Q: A lone tyrosine sits in a loop at this binding site. What surrounds it?

A: Loops and strands of the target, a gamma carbonic anhydrase family protein from Pseudomonadota. The binder is a nanobody. Every structure and change in binding described here is predicted, not measured.

Q: These are the starting sequences, numbered sequentially along each chain rather than by an antibody scheme.

Target: ENAVLHSDAGIEMHIGDYVTIGHQAMLHGCTIGDNSLIGIQAIILNNAVIGKNCIIGANALIPEGKVIPDNSVVMGSPGKVIKTLD

Nanobody: EVQLVESGGGLVQPGGSLRLSCAASGSIFNVLLEAWYRQAPGKGRELVAGIASSGSTDYADSVKGRFTISRDNAKNTLYLQMNSLRPEDTAVYYCAFTLRDSSGRLLDEYWGQGTLVTVSS

Predicted complex (target, then binder):
Amino acid sequence: ENAVLHSDAGIEMHIGDYVTIGHQAMLHGCTIGDNSLIGIQAIILNNAVIGKNCIIGANALIPEGKVIPDNSVVMGSPGKVIKTLD
Amino acid sequence: EVQLVESGGGLVQPGGSLRLSCAASGSIFNVLLEAWYRQAPGKGRELVAGIASSGSTDYADSVKGRFTISRDNAKNTLYLQMNSLRPEDTAVYYCAFTLRDSSGRLLDEYWGQGTLVTVSS
Repeated sequence: ENAVLHSDAGIEMHIGDYVTIGHQAMLHGCTIGDNSLIGIQAIILNNAVIGKNCIIGANALIPEGKVIPDNSVVMGSPGKVIKTLD
Repeated sequence: EVQLVESGGGLVQPGGSLRLSCAASGSIFNVLLEAWYRQAPGKGRELVAGIASSGSTDYADSVKGRFTISRDNAKNTLYLQMNSLRPEDTAVYYCAFTLRDSSGRLLDEYWGQGTLVTVSS
């Protein structure tokens, strides 16, 4: 993977099981729930929380501290939840 | 394995229309998200439009009201109808599909090779 994982001092990163991280995605001190996909070149900023079973679309930007509920599809920059998955 | 092939690009005058197609083949199972992206020369890739398996859609602000995403499930083909084209829409357009694998746990993302759209007088 050519993804970039970065964590600032004092901010921990937690990545769940079965998470797909696309090429060139940039992840800063964030939490990503199980069974989620982080699209190619997406940017996830410090303290953002991505729930389980989420799709973060390619090139999406998830701002600092944003909480994305389980089973969400997020697209765009800045990211918008466009649907919950069943 | 899944293969995506875009078509429909070309040269068009400002104000014109084009319809892009993305034909999907292979083991197409449990498609959750389909989207069009574009990349203009010297710029980063950006979302144009997306459609979730539910039918819910989203569009970049710059294309709202001009572009329409749709899907023909019988043909496994994703479309982008582009109207009122502007020079700023010049880019290589890519389609992407997100699928859940047969285990039901892992999500995968597939991309086409792109089709060029040039909007110029």

How do they meet?

A: In the model, the nanobody's CDR3 loop lies along target Tyr18, Thr20 and Leu37. CDR1 rests on target Ile55, Val73 and Met75, CDR2 reaches Ile82 and Lys83, and the framework covers Ile40, Ala58 and Met75. Every mutation is in the nanobody, and the parent is the best design so far.

Q: Take threonine 98 to serine and arginine 105 to leucine, in CDR3. Thr98 rests on target Ile55, and Arg105 lies against target Tyr18, hydrogen bonding to it. Where does this mutant land relative to the parent?

A: Far below it in predicted binding, with no reliable pose. Serine lacks a methyl group and leucine's side chain cannot hydrogen bond, so either loss could matter.

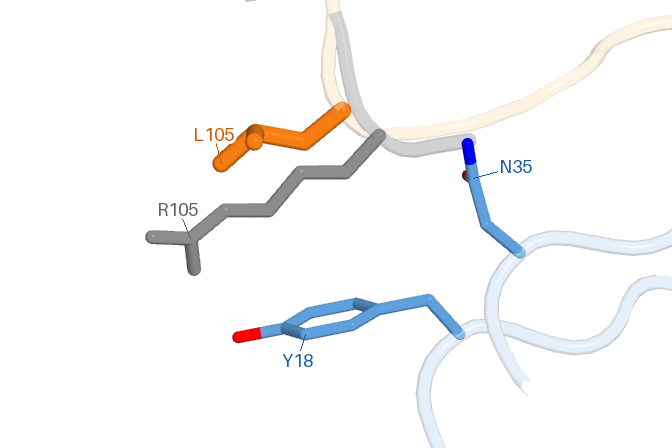
Arginine 105 to leucine near target Tyr18 and Asn35, with the old side chain gray, the new one orange and target residues blue. Throughout, dashed lines are the polar contacts of just the one model drawn; some don't hold up in repeat predictions, and the text doesn't count them.

Q: Consider glycine 50 to phenylalanine in CDR2, with leucine 107 to methionine and aspartate 108 to histidine in CDR3. Gly50 grazes target Met75, and Asp108 target Leu37. Leu107 contacts target Ser36, Leu37 and Ile55, its backbone bonded to Thr20. Does this bind more tightly?

A: Yes, it is predicted to, and becomes the parent. Phe50 covers target Met75, Ile82 and Lys83, although other CDR2 contacts recede. Met107 trades target Ser36 for Asn53, His108 stays peripheral, and Glu109 now meets target Leu37. A ring filling space over a greasy patch is a plausible gain, but the three mutations are not separated.

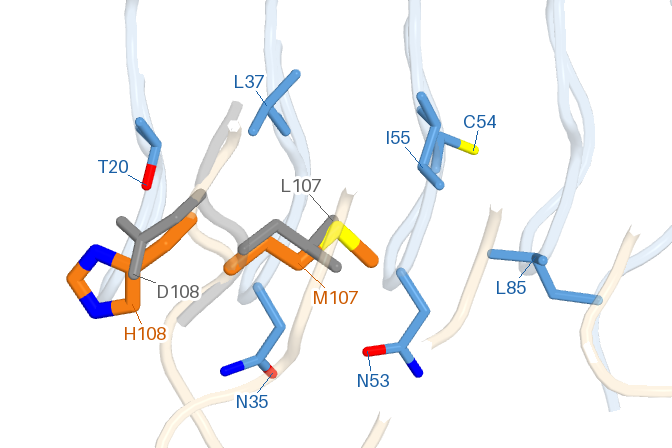
Leucine 107 to methionine and aspartate 108 to histidine, near target Thr20, Leu37, Asn53 and Ile55.

Q: Next come phenylalanine 50 to valine, methionine 107 to phenylalanine and glutamate 109 to phenylalanine, at those same contacts. True or false: this mutant binds less tightly than the parent.

A: True, far less tightly by prediction, and no convincing pose emerges. Valine may be too short for the patch, and two rigid rings may crowd target Leu37.

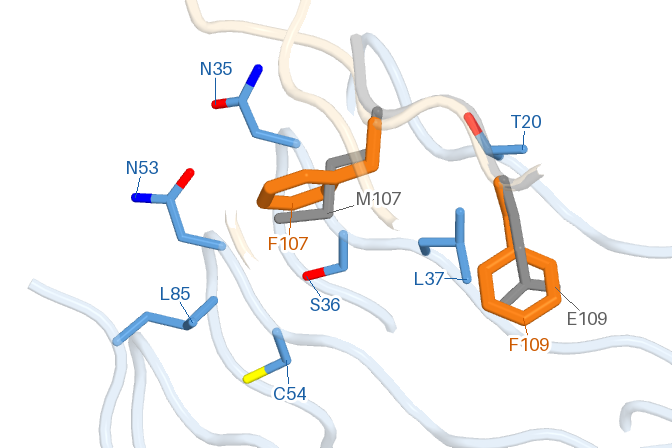
Methionine 107 and glutamate 109 to phenylalanine, laid onto the parent's pose near target Leu37 and Asn53.

Q: Asp58 in CDR2 brushes target Ile82, and Leu106 in CDR3 leans on target Tyr18. Would ordering aspartate 58 to glutamate with leucine 106 to methionine give me a better binder?

A: Yes, a better one is expected, and both carry forward. Their contacts look unchanged, while Phe50 gains target Val73 and Ser56 leaves target Lys83. Flexible methionine may fit the tyrosine ring better, but the contacts do not settle the cause.

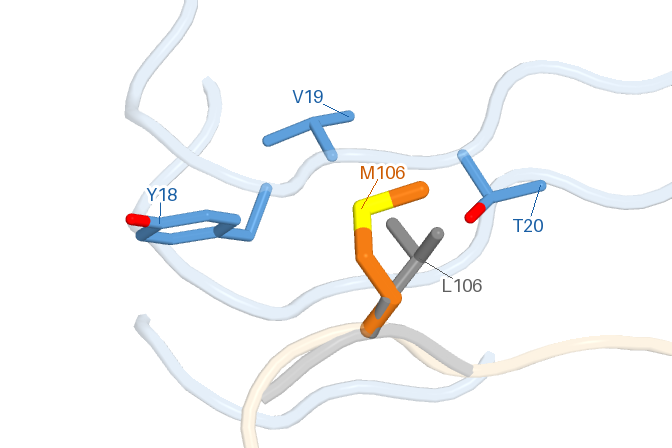
Leucine 106 to methionine beside target Tyr18, Val19 and Thr20.

Q: Try leucine 33 to proline in CDR1 and phenylalanine 50 to tyrosine. Leu33 touches target Ile55, while Phe50 spans target Val73, Met75, Ile82 and Lys83. Is binding up, down or flat?

A: Sharply down in the prediction, without a dependable pose. Proline may distort the backbone, or tyrosine may bury a hydroxyl with no partner.

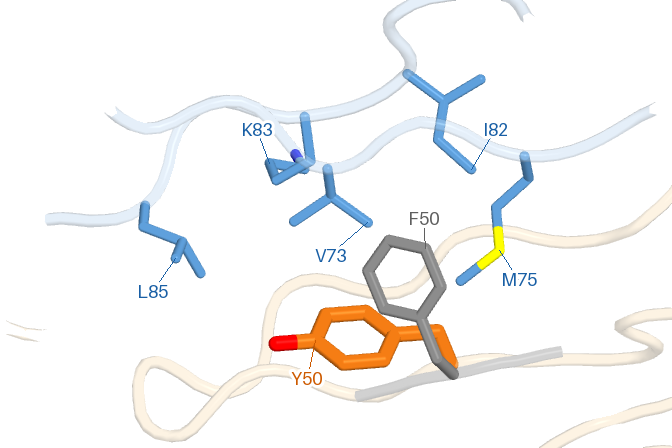
Phenylalanine 50 to tyrosine, laid onto the parent's pose near target Val73, Met75, Ile82 and Lys83.

Q: Ser54 in CDR2 skims target Asp86, and Thr98 sits on target Ile55. Does serine 54 to aspartate with threonine 98 to valine give better affinity?

A: Yes, better predicted affinity, making this the parent. Asp54 forms a salt bridge with target Lys83, Val98 stays on Ile55, and framework Tyr37 picks up target Met75. Either pairing the charges or replacing a hydroxyl with a methyl against isoleucine could explain the gain.

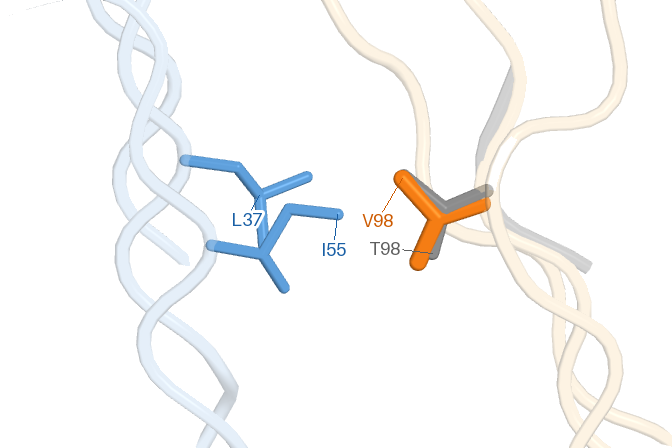
Threonine 98 to valine beside target Leu37 and Ile55.

Q: What about aspartate 54 to asparagine, arginine 100 to asparagine and arginine 105 to tyrosine? Asp54 holds that salt bridge, and Arg100 in CDR3 grazes target Asn35 and Asn53. Arg105 bonds to target Tyr18 and, through backbone, Asn35. Where does this land?

A: Far below the parent, as modelled, with no trustworthy pose. Three charges vanish together, probably taking the salt bridge and arginine's grip on Tyr18 with them.

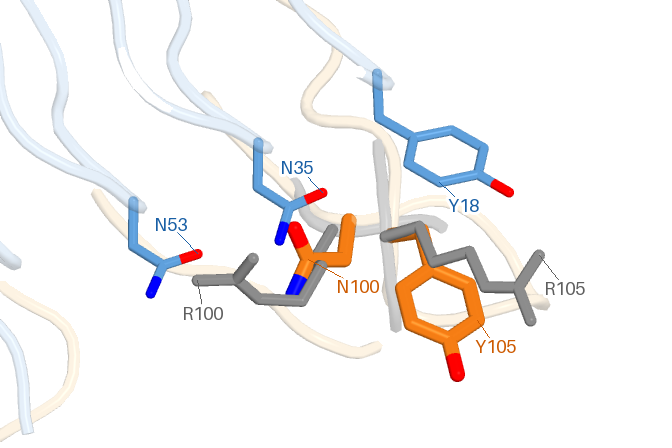
Arginine 105 to tyrosine and arginine 100 to asparagine, near target Tyr18, Asn35 and Asn53.

Q: Suppose we revert phenylalanine 50 to glycine and methionine 107 to leucine. Phe50 covers the target's Met75 patch, and Met107 meets target Leu37, Asn53 and Ile55. Is binding tighter?

A: No, predicted binding is weaker. Gly50 hardly reaches Met75, and Leu107 keeps its backbone bond to target Thr20 but loses Asn53 and Ile55. Leu33 spreads onto target Val73 and Met75, apparently without making up the lost packing.

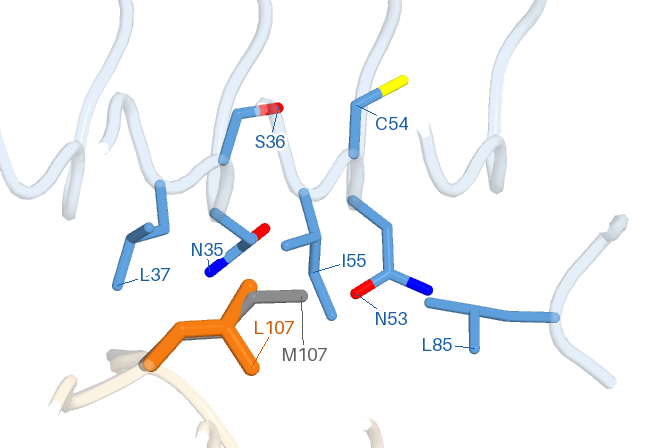
Methionine 107 to leucine near target Ser36, Leu37, Asn53 and Ile55.

Q: In this parent, Ser56 of CDR2 hydrogen bonds to target Lys83, and Glu58 brushes target Ile82. True or false: serine 56 to threonine with glutamate 58 to aspartate binds less tightly.

A: True, according to the prediction. Thr56 touches Lys83 without the hydrogen bond, Asp58 has no stable contact, and Phe50 loses target Val73 and Lys83. Even conservative swaps seem able to unsettle CDR2.

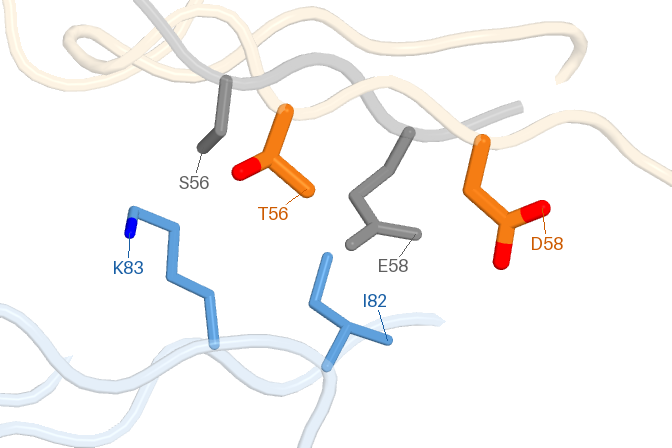
Serine 56 to threonine and glutamate 58 to aspartate, beside target Ile82 and Lys83.

Q: Take phenylalanine 50 to glutamine, glutamate 58 to isoleucine and glutamate 109 to arginine. The old residues meet the target's Met75 patch, the edge of Ile82, and Leu37, respectively. Would this be a better binder to order?

A: No, a much worse one is expected, and its pose is uncertain. A polar amide likely suits the greasy patch poorly, though the charge reversal at 109 or the isoleucine could contribute.

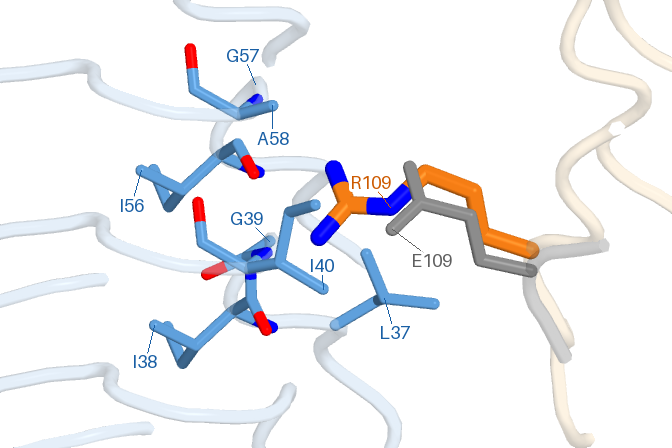
Glutamate 109 to arginine, laid onto the parent's pose near target Leu37, Gly39 and Ile40.

Q: Combine phenylalanine 50 to glycine and methionine 107 to leucine again, adding methionine 106 to glycine. The first two cover the target's Met75 and Leu37 regions, and Met106 rests on target Tyr18. Up, down or flat?

A: Far down, as computed. Gly106 has no lasting contact, and Leu107 loses the backbone bond to target Thr20. The two reversions alone cost less, which suggests that the side chain at 106 helps hold CDR3 in place.

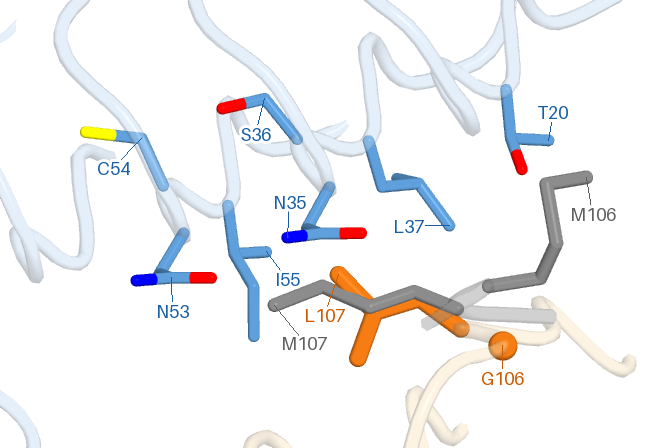
Methionine 107 to leucine and methionine 106 to glycine, near target Thr20, Leu37 and Ile55.

Q: Now try methionine 106 to serine, methionine 107 to isoleucine and histidine 108 to tyrosine. This stretch touches target Tyr18, Thr20, Leu37, Asn53 and Ile55, with His108 only skimming Leu37. Is affinity better?

A: No, predicted affinity is much poorer, and the pose shifts. Ser106 leaves Tyr18, Ile107 keeps Leu37 and Ile55 but loses Asn53 and the Thr20 bond, and Tyr108 lands on target Val73. Again a small residue at 106 accompanies a loosened CDR3, though it is not isolated here.

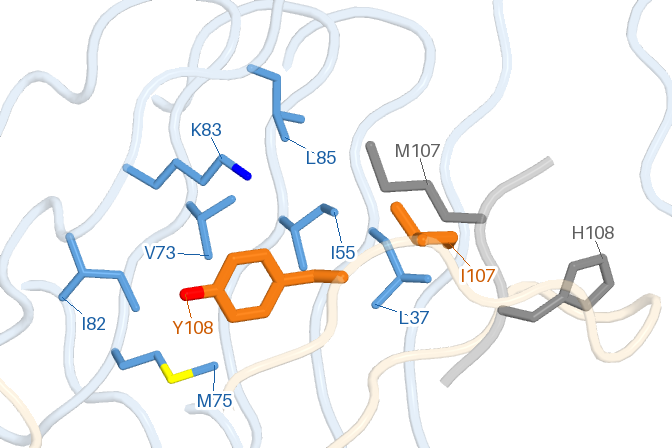
Methionine 107 to isoleucine and histidine 108 to tyrosine, near target Leu37, Ile55 and Val73.

Q: Where does leucine 33 to proline with phenylalanine 50 to lysine land? Leu33 sits on target Ile55, and Phe50 spans target Val73 through to Lys83.

A: Far below the parent in the prediction, with no credible pose. Lysine would bring positive charge onto hydrophobic surface beside the target's own Lys83, but proline could be disruptive by itself.

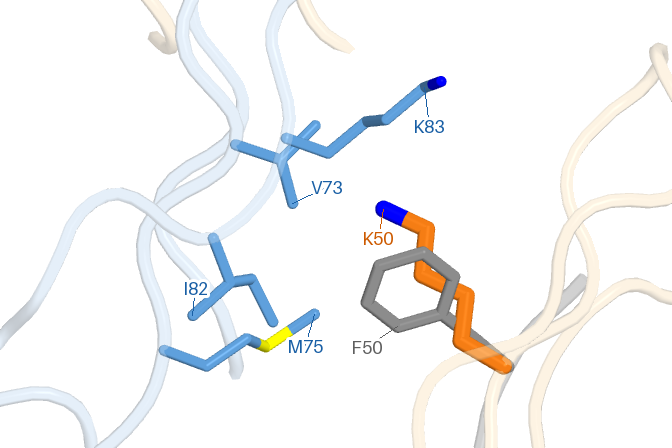
Phenylalanine 50 to lysine, laid onto the parent's pose near target Val73, Met75, Ile82 and Lys83.

Q: Pair phenylalanine 50 to glycine with methionine 106 to leucine, at the target's Met75 patch and Tyr18 respectively. Does this bind more tightly?

A: No, modelled binding is weaker. Leu106 still lies on Tyr18, but Gly50 leaves the patch largely bare and Ser56 loses its bond to target Lys83. The missing ring seems the likelier cause, though both mutations may count.

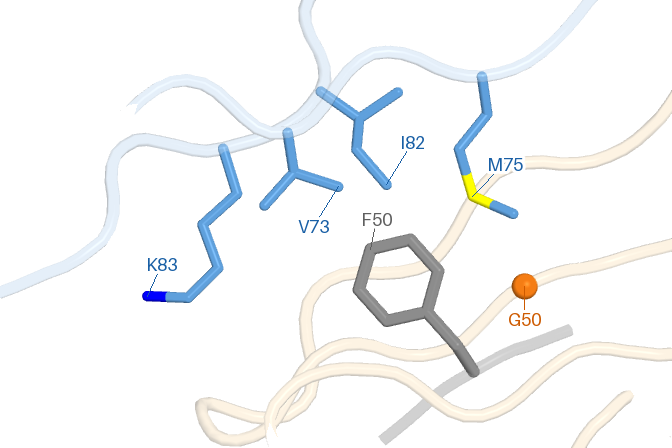
Phenylalanine 50 to glycine beside target Val73, Met75, Ile82 and Lys83.

Q: Phe50 covers that patch, and Arg100 lightly touches target Asn35 and Asn53. True or false: phenylalanine 50 to leucine with arginine 100 to proline binds less tightly.

A: True, and the predicted loss is large. Leu50 keeps only target Met75 and Ile82, Pro100 makes no steady contact, and Arg105 loses its backbone bond to target Asn35. Since some mutants with glycine at 50 suffer less, proline may be bending CDR3 out of shape.

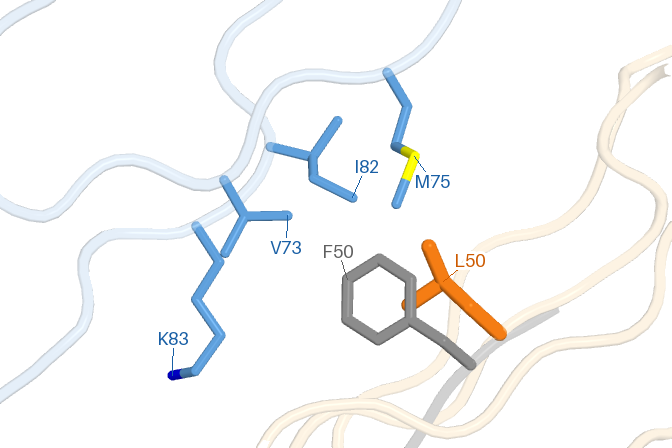
Phenylalanine 50 to leucine beside target Val73, Met75, Ile82 and Lys83.

Q: Would ordering leucine 33 to glutamate with aspartate 54 to glycine give me a better binder? Leu33 touches target Ile55, and Asp54 pairs with target Lys83.

A: No, a far worse one is predicted, with no settled pose. Glycine cannot form the salt bridge, and burying a carboxylate among hydrophobic residues is probably costly.

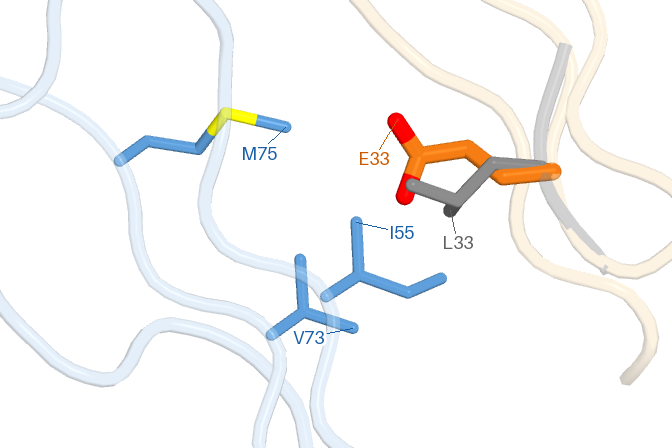
Leucine 33 to glutamate, laid onto the parent's pose near target Ile55, Val73 and Met75.

Q: Consider leucine 33 to methionine and phenylalanine 50 to asparagine, which sit on target Ile55 and the neighboring Met75 patch. Up, down or flat?

A: Down, by prediction. Met33 moves from Ile55 to target Val73 and Met75, while Asn50 only grazes Met75 and Ile82. Glu109 gains a hydrogen bond to the backbone of target Ile40, but that seemingly cannot replace the ring's packing.

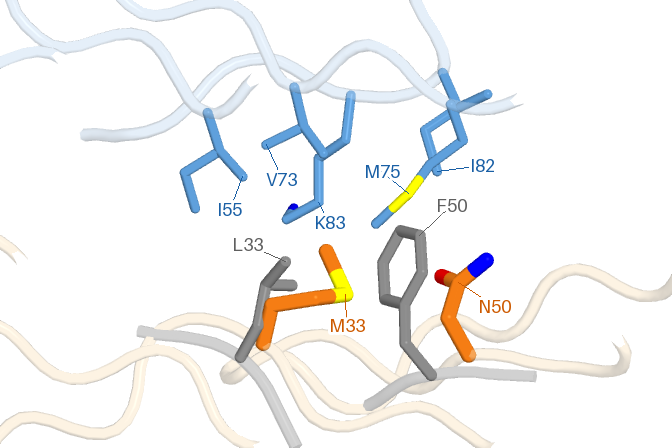
Phenylalanine 50 to asparagine and leucine 33 to methionine, near target Ile55, Val73, Met75 and Ile82.

Q: Take leucine 33 to valine, serine 56 to leucine and histidine 108 to tyrosine. Leu33 meets target Ile55, Ser56 bonds to target Lys83, and His108 skims target Leu37. Is affinity better than the parent's?

A: No, computed affinity is poorer. Val33 touches target Val73 instead of Ile55, Leu56 rests on Lys83 without a hydrogen bond, and Tyr108 stays peripheral. Phe50 also loses Lys83. The changes at 33 and 56 are the likelier causes.

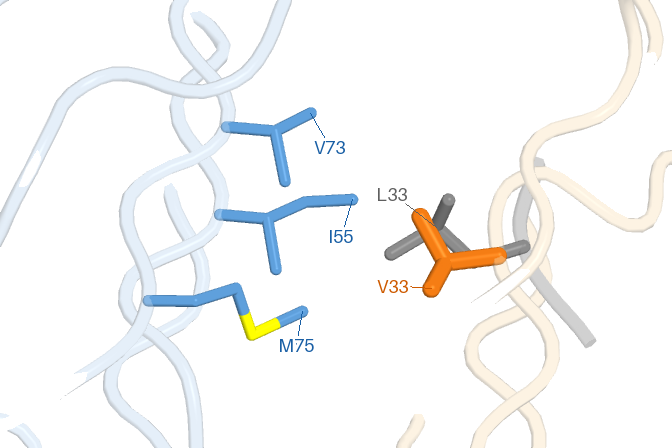
Leucine 33 to valine near target Ile55, Val73 and Met75.

Q: Which design is best overall?

A: The parent formed by serine 54 to aspartate and threonine 98 to valine, which also carries Phe50, Glu58, Met106, Met107 and His108. It is predicted to bind far better than the starting nanobody, with a confidently modelled interface.

Its sequence: EVQLVESGGGLVQPGGSLRLSCAASGSIFNVLLEAWYRQAPGKGRELVAFIASDGSTEYADSVKGRFTISRDNAKNTLYLQMNSLRPEDTAVYYCAFVLRDSSGRMMHEYWGQGTLVTVSS

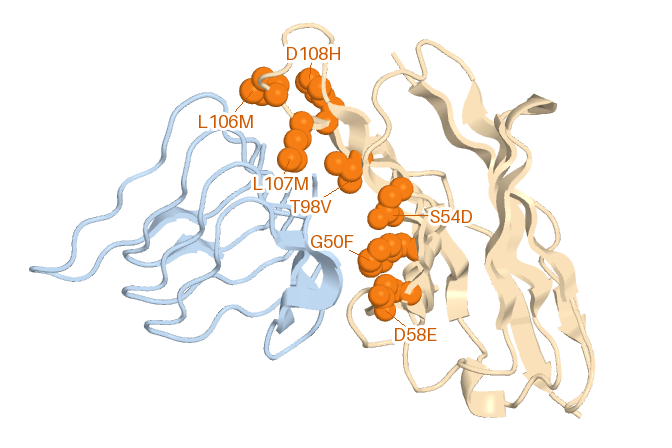
The whole final complex, target pale blue and nanobody pale orange, with side chains that differ from the start as orange spheres.

Q: What does this target want from a binder?

A: The predictions favor hydrophobic cover with well-placed polar partners. On the nanobody, that means phenylalanine at 50 over target Val73, Met75 and Ile82, with leucine at 33 and valine at 98 against target Ile55. Target Lys83 suits an aspartate at 54 and a small hydrogen-bonding serine at 56.

In CDR3, they favor arginine at 105 and a long hydrophobic residue at 106 against target Tyr18, then methionine at 107 along target Leu37, Asn53 and Ile55, its backbone bonded to Thr20. Framework Tyr37, Arg45, Leu47 and Trp111 complete the interface around target Ile40, Ala58, Asn59 and Met75.

They disfavor small or polar residues at 50 and 106, charge at 33 or 50, proline at 33 or 100, and losing the partners of target Lys83. Because the mutations come in groups, most of these single-position preferences remain inferences.